Design review: a nanobody against a Chloroflexota NTPase

The site on this NTPase from Chloroflexota poses a problem of mixed chemistry. It consists mostly of loops, in which acidic side chains lie beside nonpolar ones and exposed backbone. A binder has to cover the nonpolar surface while compensating the polar groups from which it displaces water.

The target sequence is: MTAPALWLLTGPRGAGKTLFCRRFAEHARAAGWEAAGLLSPAVFENGVKTGILAENLQTGETRPLASAASRPPFDLQLGDWFFDRAALDWGSRVLEDSLPCDLLIVDELGPLELLRAAGWASALPALRQTAYRLGLIVVRTELAANARAALPVAGTIHLDRSSAPEAEALRWWEQLSGDSPA

The starting nanobody (VHH) is: QVKLEESGGGLVQAGGSLRLSCAASERADNVTRMAWFRQAPGAEREFVAVINWATGSTYYADSVKGRFTISRDNAKVTVYLQMNNLKREDTAVYFCAVKVIRYNDGGEYRKVYWGQGTQVTVSS

Predicted starting complex, target first:
């Protein structure tokens, strides 16, 4: 018997959290699960993060979401990043249309969502509806308590830089999927 | 635009039963899932039950397991919710949702459409 469950994925930058999410979704799809949600892959230039994409997990479609530099269309400053408001709105629509599903992944909920009711904050009510068998939310370690206060979190997966994220994704998929409906 | 027509709501005494139905104006082969959600006054909308349209597999919110049954009629593109042993906390507006396949220049995607809702009131 598996009940709907929401899990946090935490760990430092470079621990492979996005790769974990992709492999986890691949395992779910191989088991016949519908995987949906939103990813935020980083854009690197010469080893330096210069931007953020928003990616629809189900379709692979992307939008440039944020830039380290203020330039059109990246003119909404939120912290150290400049966001494209149209891309934020697009991501919100992706999340609205992801549910119901079997696996929901949101990479990442940050201070905008958890502390300031901004960004993709509409994800919080959607996550509380539990219209998924399994949810996986990437959250910075320092925000995990805020996420637990706002969401029905069942557990936490922590990666560190010594983790093998692909192997961890398989191990956790096997542990969390229990009675796959496939 | 998909139209969803919910029916079967009403007033019932605790311990009683109701059956909801929802017909979608969509081709059956475009439907991936149909589901029921509910919203009580002052509360956030919550998930109730979902059925995979292709396989018939189902799952339920913990609060309704064993009491509610979701089922389908593929030919009519209609989902049902049989609600037994109703409790006062089941009082809510019940919404039908349908998840469908759509296509754009980038290929295939999913879209969710919502019904207007039907009131279920469980009296003591």
């Amino acid at each position: 018997m598996t009940a709907p469950a929401l899990w946090l994925l935490t760990g430092p930058r470079g621990a492979g959290k996005t790769l974990f999410c992709r492999r986890f979704a691949e395992h779910a799809r191989a088991a016949g699960w519908e995987a949906a949600g939103l990813l935020s892959p980083a854009v690197f230039e010469n080893g330096v993060k210069t931007g953020i994409l928003a990616e629809n997990l189900q379709t692979g479609e992307t939008r440039p979401l944020a830039s380290a530099a203020s330039r059109p269309p990246f003119d909404l400053q939120l912290g150290d990043w400049f966001f494209d408001r149209a891309a934020l709105d697009w991501g919100s629509r992706v999340l609205e249309d992801s549910l119901p599903c079997d696996l929901l992944i949101v990479d990442e909920l940050g201070p905008l969502e958890l502390l300031r009711a901004a960004g993709w904050a509409s994800a919080l009510p959607a996550l509380r509806q539990t219209a998924y068998r399994l949810g996986l939310i990437v959250v910075r370690t320092e925000l995990a308590a805020n996420a637990r206060a706002a969401l029905p979190v069942a557990g936490t997966i922590h990666l560190d830089r010594s983790s093998a994220p692909e192997a961890e994704a398989l191990r956790w998929w096997e542990q969390l999927s229990g009675d796959s409906p496939a | 635009q998909v139209k969803l027509e919910e029916s079967g709501g009403g007033l019932v005494q605790a311990g009683g039963s109701l059956r909801l139905s929802c017909a979608a104006s969509e081709r059956a082969d475009n439907v991936t899932r149909m589901a029921w959600f509910r919203q009580a006054p002052g509360a956030e909308r919550e998930f109730v039950a979902v059925i995979n349209w292709a396989t018939g597999s189902t799952y339920y919110a913990d609060s309704v397991k064993g009491r509610f049954t979701i089922s389908r009629d593929n030919a009519k593109v209609t989902v049902y919710l049989q609600m037994n042993n109703l409790k006062r906390e089941d009082t809510a507006v019940y919404f039908c949702a349908v998840k469908v396949i759509r296509y754009n220049d980038g290929g295939e995607y999913r879209k969710v459409y919502w019904g207007q809702g039907t009131q279920v009131t469980v009296s003591s």

All structures and outcomes here are computational predictions, and none has been tested by experiment. Residues are numbered sequentially along each chain, not by an antibody scheme. Each round makes substitutions in the template, meaning the best binder so far.

Round 1. K99I and V112R change the binder's CDR3. K99 forms a salt bridge with target E34 and hydrogen bonds to the backbone of target S98 and P100, while V112 rests on target D97 and bonds to it through its own backbone. Introducing the pair sharply decreases predicted affinity, and the template stays. The variant has no reliable pose, so the loss of the lysine's polar contacts is only a plausible cause.

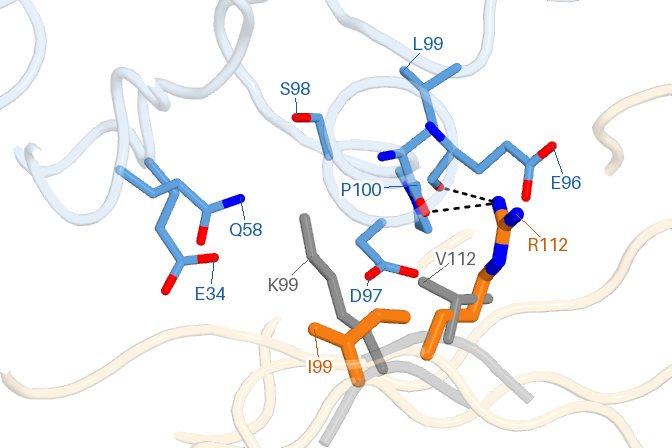
K99I and V112R are shown near target E34, D97, S98 and P100, with old side chains gray, new ones orange and target residues blue. These views use one predicted model apiece and draw its polar contacts as dashes; the text goes by what most predictions agree on, which may be fewer bonds.

Round 2. K99S shortens the lysine that pairs with target E34, and R110L replaces a CDR3 arginine lying against target Q58. Applied to the template, they are predicted to be highly detrimental to binding and are dropped. No dependable complex emerges. Neither serine nor isoleucine has lysine's charge or reach, which may explain both rounds, although K99 is never changed alone.

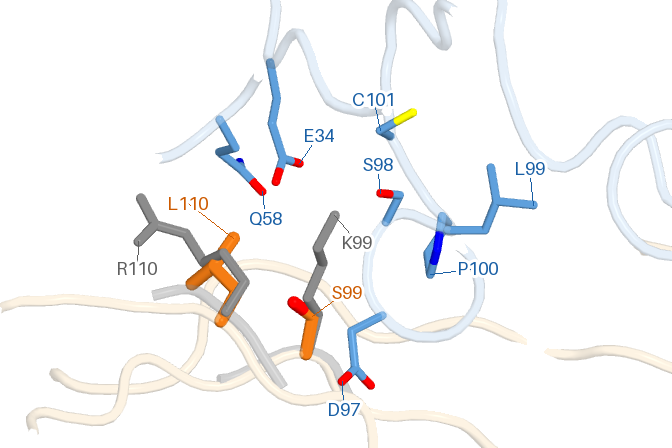
K99S and R110L are overlaid on the template's pose, near target E34, Q58 and P100.

Round 3. Y59H replaces a CDR2 tyrosine that leans on target Y132 and R133, and V112S replaces the valine at target D97. Under these substitutions, modelled affinity goes down steeply, and neither is kept. The binder cannot be placed with confidence. Both new side chains are smaller and more polar, so lost packing could be responsible.

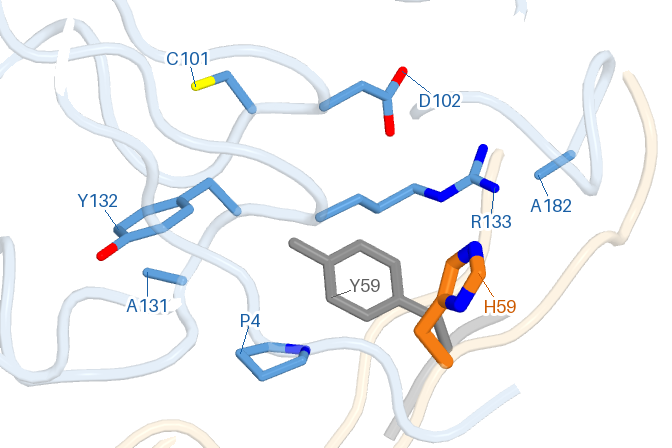
Y59H is shown with target P4, A131, Y132 and R133.

Round 4. R110Q and V112W alter the CDR3 residues that touch target Q58 and D97, respectively. Introducing them greatly lowers expected affinity, leaving the template unchanged. The pose is too uncertain to show whether the tryptophan's bulk or the missing charge matters.

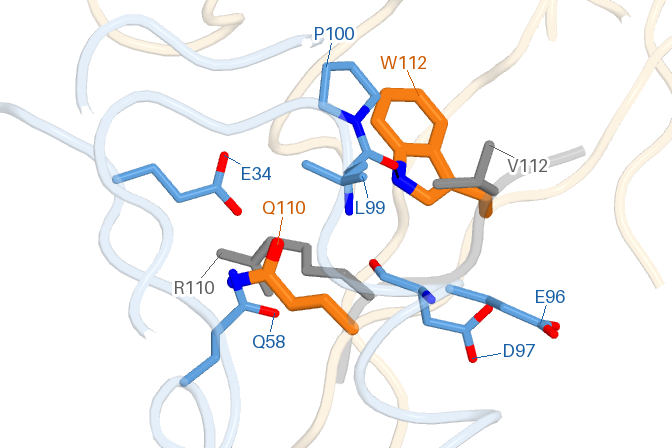
R110Q and V112W appear beside target E34, Q58, D97 and P100.

Round 5. R110Y and V112I put a tyrosine in place of the arginine on target Q58 and enlarge the valine on target D97. The pair is predicted to be very harmful to binding and is discarded. Again there is no trustworthy pose, so contacts cannot explain the loss, even though the change at 112 is conservative.

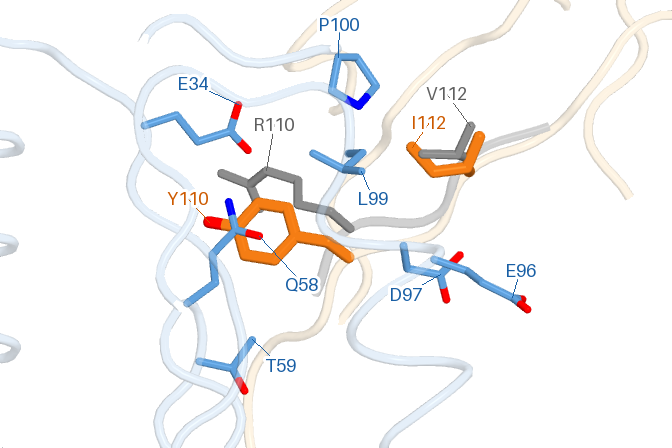
R110Y and V112I are drawn with target Q58, T59, D97 and P100.

Round 6. R33M removes a CDR1 arginine that forms salt bridges with target E34 and D102 and touches P100, while T55L changes a CDR2 residue with no consistent contact. Under this pair, predicted affinity goes up, and the variant becomes the template. M33 lies against target E34 and C101, and L55 meets target G32. Binder N52 gains hydrogen bonds to target D102 and the G32 backbone, and binder R110 now pairs with target E34. In exchange, binder F37 leaves target Q129, binder E44 loses its salt bridge to target R128, and V112 loses its backbone bond to target D97. The binder seems to settle toward CDR2, perhaps because removing the arginine frees D102 for N52, but neither substitution can be credited alone.

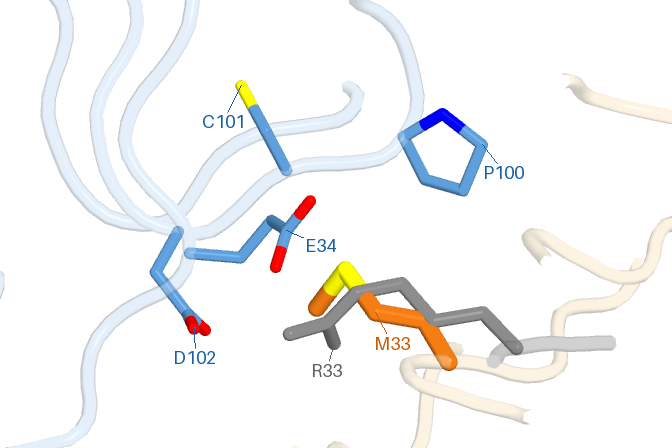
R33M is shown among target E34, P100, C101 and D102.

Round 7. E108A removes a CDR3 glutamate that grazes target T59, and R110Y replaces the arginine now engaging target E34 and Q58. Introducing both increases computed affinity, and they join the template. A108 still only grazes T59, while Y110 lies across Q58 and T59. Binder K99 gains a hydrogen bond to Q58, and binder K65 loses touch with target M1. The ring's packing may help, as may shedding a negative charge near an acidic surface. R110Y also appears in round 5, so the partner substitution or the template evidently matters.

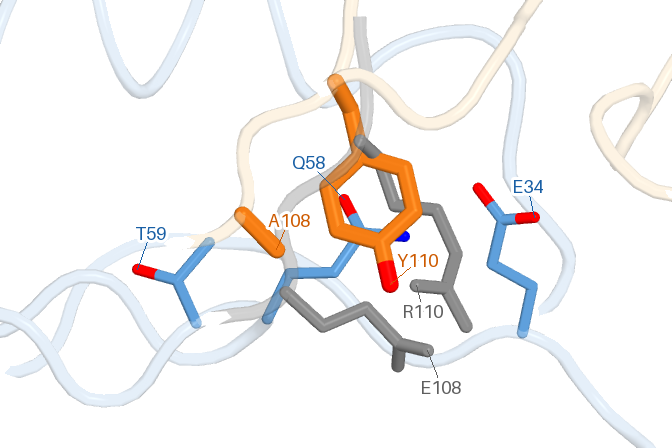
E108A and R110Y are shown by target E34, Q58 and T59.

Round 8. Y59V and Y110D remove two aromatic rings. Y59 now contacts target A131, Y132 and R133 and hydrogen bonds to the backbone of C101, A131 and Y132, while Y110 covers target Q58 and T59. Applied here, the pair is predicted to be severely detrimental to binding and is not retained. No credible pose results. Valine probably cannot span the tyrosine's site, and aspartate may be repelled by target E34.

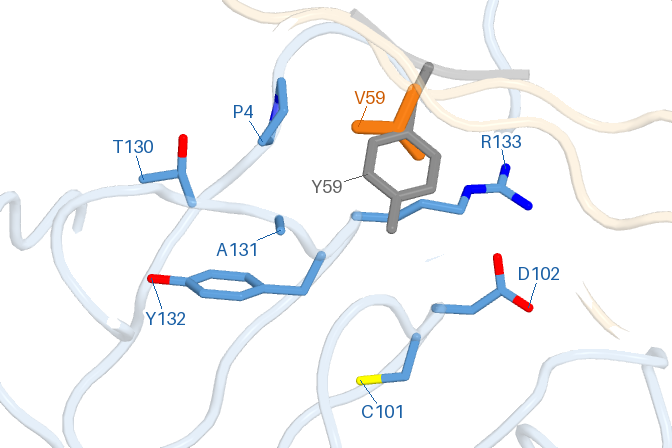
Y59V is overlaid on the template's pose, near target C101, A131, Y132 and R133.

Round 9. N52D changes the CDR2 asparagine bonded to target G32 and D102, and V112E changes a valine now resting on target P100. Under these substitutions, expected affinity falls a long way, so the template stands. The binding mode is unresolved, but both add negative charge near an acidic site, and aspartate lacks the amide with which asparagine donates hydrogen bonds.

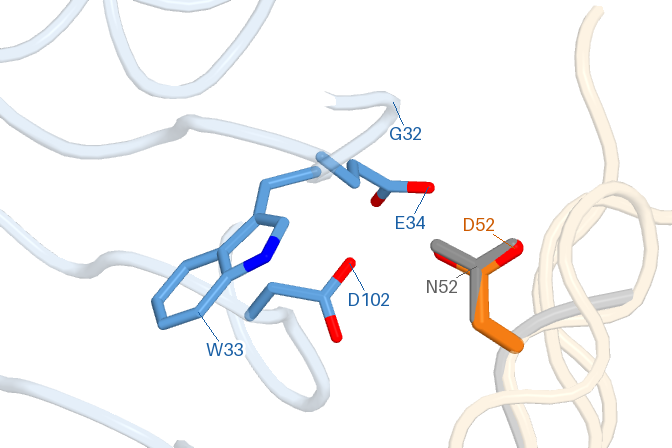
N52D is superimposed on the template's pose, beside target G32, W33, E34 and D102.

Round 10. S57N alters a CDR2 serine that brushes target R133, and Y59W enlarges the tyrosine bonded to the target backbone. Introducing them decreases predicted affinity, and both are dropped. N57 remains marginal. W59 contacts target P4, Y132 and R133 but keeps a backbone bond only to Y132. Binder M33 gains contact with target D102 and the binder's F47 backbone bonds to target Q129, while N52 loses its bond to target G32. The larger ring seems to preserve packing at some cost in polar fit.

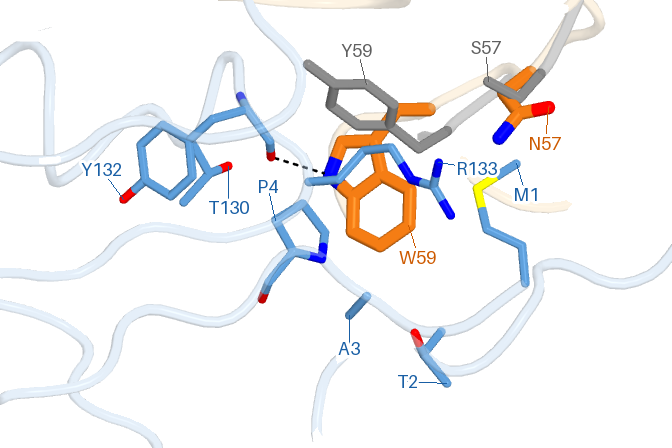
S57N and Y59W appear with target P4, Y132 and R133.

Round 11. L55I reshapes the leucine on target G32, and Y110R replaces the tyrosine on target Q58 and T59. Together they are predicted to be roughly neutral for binding, and the template is kept. I55 still touches G32. R110 contacts Q58 and regains the salt bridge with target E34, while K99 loses its bond to Q58. These gains and losses may approximately cancel.

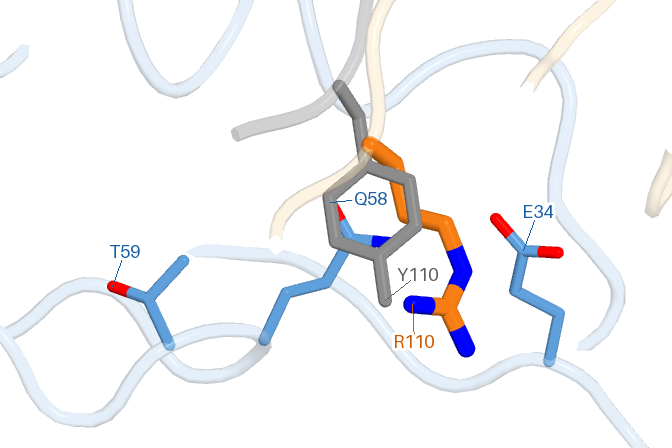
Y110R is drawn beside target E34, Q58 and T59.

Round 12. Y59M replaces the tyrosine along target A131 to R133, and A108H enlarges the alanine at the edge of target T59. Under this pair, modelled affinity goes down, and neither carries forward. H108 makes fuller contact with T59. M59 fits against target P4, A131, Y132 and R133 but forms no backbone hydrogen bonds, which suggests that packing by a flexible chain does not replace the tyrosine.

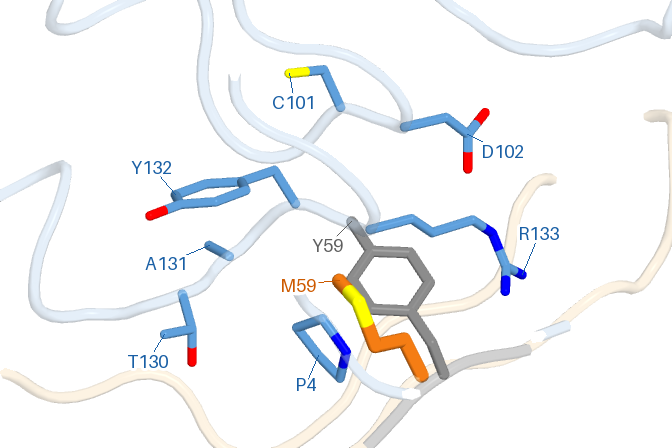
Y59M is shown among target P4, C101, A131, Y132 and R133.

Round 13. M33K puts a positive charge where methionine touches target E34, P100 and C101, and L55Y puts a ring where leucine meets target G32. Introducing them strongly decreases predicted affinity, and the template stays. K33 keeps the packing and adds salt bridges to target E34 and D102, but Y55 finds no lasting contact. Binder E44 and V112 recover their starting contacts, while N52 loses its hydrogen bonds and binder T32 loses its bond to E34. This resembles round 6 in reverse. A cation at 33 may compete with N52 for D102, or the tyrosine may push CDR2 away.

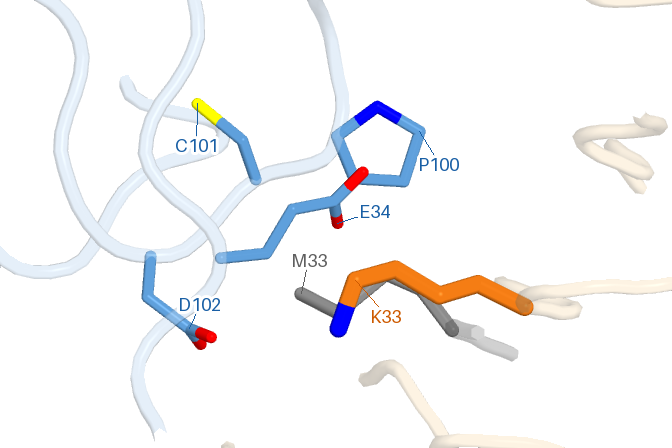
M33K appears with target E34, P100, C101 and D102.

Round 14. A54K changes a CDR2 alanine with no stable target contact, and L55T returns the leucine on target G32 to threonine. Applied to the template, they are predicted to be beneficial for binding, and both are adopted. T55 still touches G32, K54 has no regular partner, and binder K65 regains target M1. These contacts do not clearly explain the gain, though longer-range attraction to the acidic site is possible.

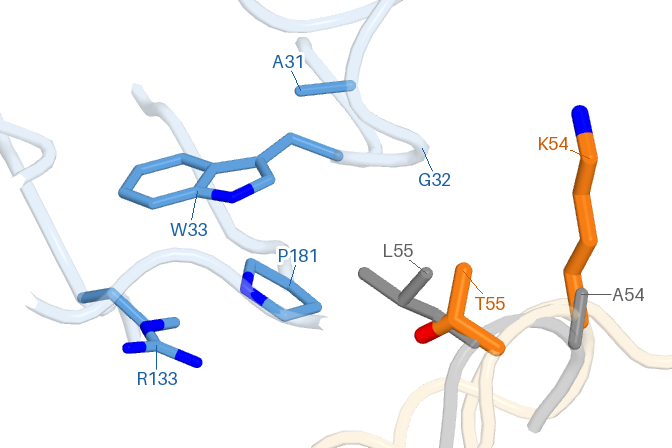
A54K and L55T are shown near target A31, G32 and W33.

Round 15. T32L replaces a CDR1 threonine hydrogen bonded to target E34, and Y110R replaces the tyrosine over target Q58 and T59. Under these substitutions, computed affinity goes down, and they are set aside. L32 only skims E34, R110 pairs with E34 and touches Q58, and binder Y59 gains a bond to the backbone of target R133. Since Y110R belongs to a neutral pair in round 11, the lost threonine hydroxyl is the likelier cause.

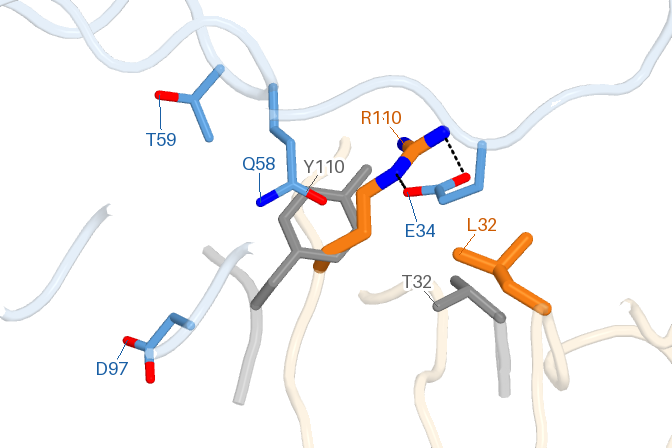
T32L and Y110R are drawn with target E34, Q58 and T59.

The best design is the template from round 14, which carries R33M, A54K, E108A and R110Y. It is predicted to bind far better than the starting nanobody, and its interface is modelled with confidence.

Its sequence is: QVKLEESGGGLVQAGGSLRLSCAASERADNVTMMAWFRQAPGAEREFVAVINWKTGSTYYADSVKGRFTISRDNAKVTVYLQMNNLKREDTAVYFCAVKVIRYNDGGAYYKVYWGQGTQVTVSS

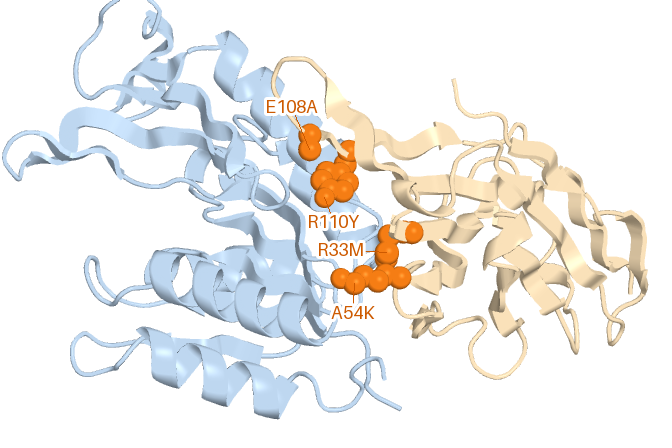
The whole final complex is shown with the target pale blue, the binder pale orange and side chains that differ from the start as orange spheres.

The predictions favor a binder that meets the target's acids with a mixture of charge, neutral hydrogen bonds and packing, although paired substitutions make each preference an inference. Around target E34, they favor lysine at binder position 99, threonine at 32 and uncharged methionine at 33. Asparagine at 52 links target D102 with the G32 backbone. Tyrosine at 59 suits the target loop around Y132, and tyrosine at 110 covers target Q58 and T59, where arginine may also serve. Position 55 accepts threonine, leucine or isoleucine against target G32. Binder F37, F47 and V50 supply nonpolar contact around target T130, A131 and P100, but are never varied.

The predictions disfavor new acids at 52, 110 or 112, a cation at 33 combined with a large ring at 55, and replacement of K99 or Y59. Every variant that changes V112 also fares much worse, although that valine is not among the final contacts. Extra salt bridges alone are a poor guide to predicted affinity at this site.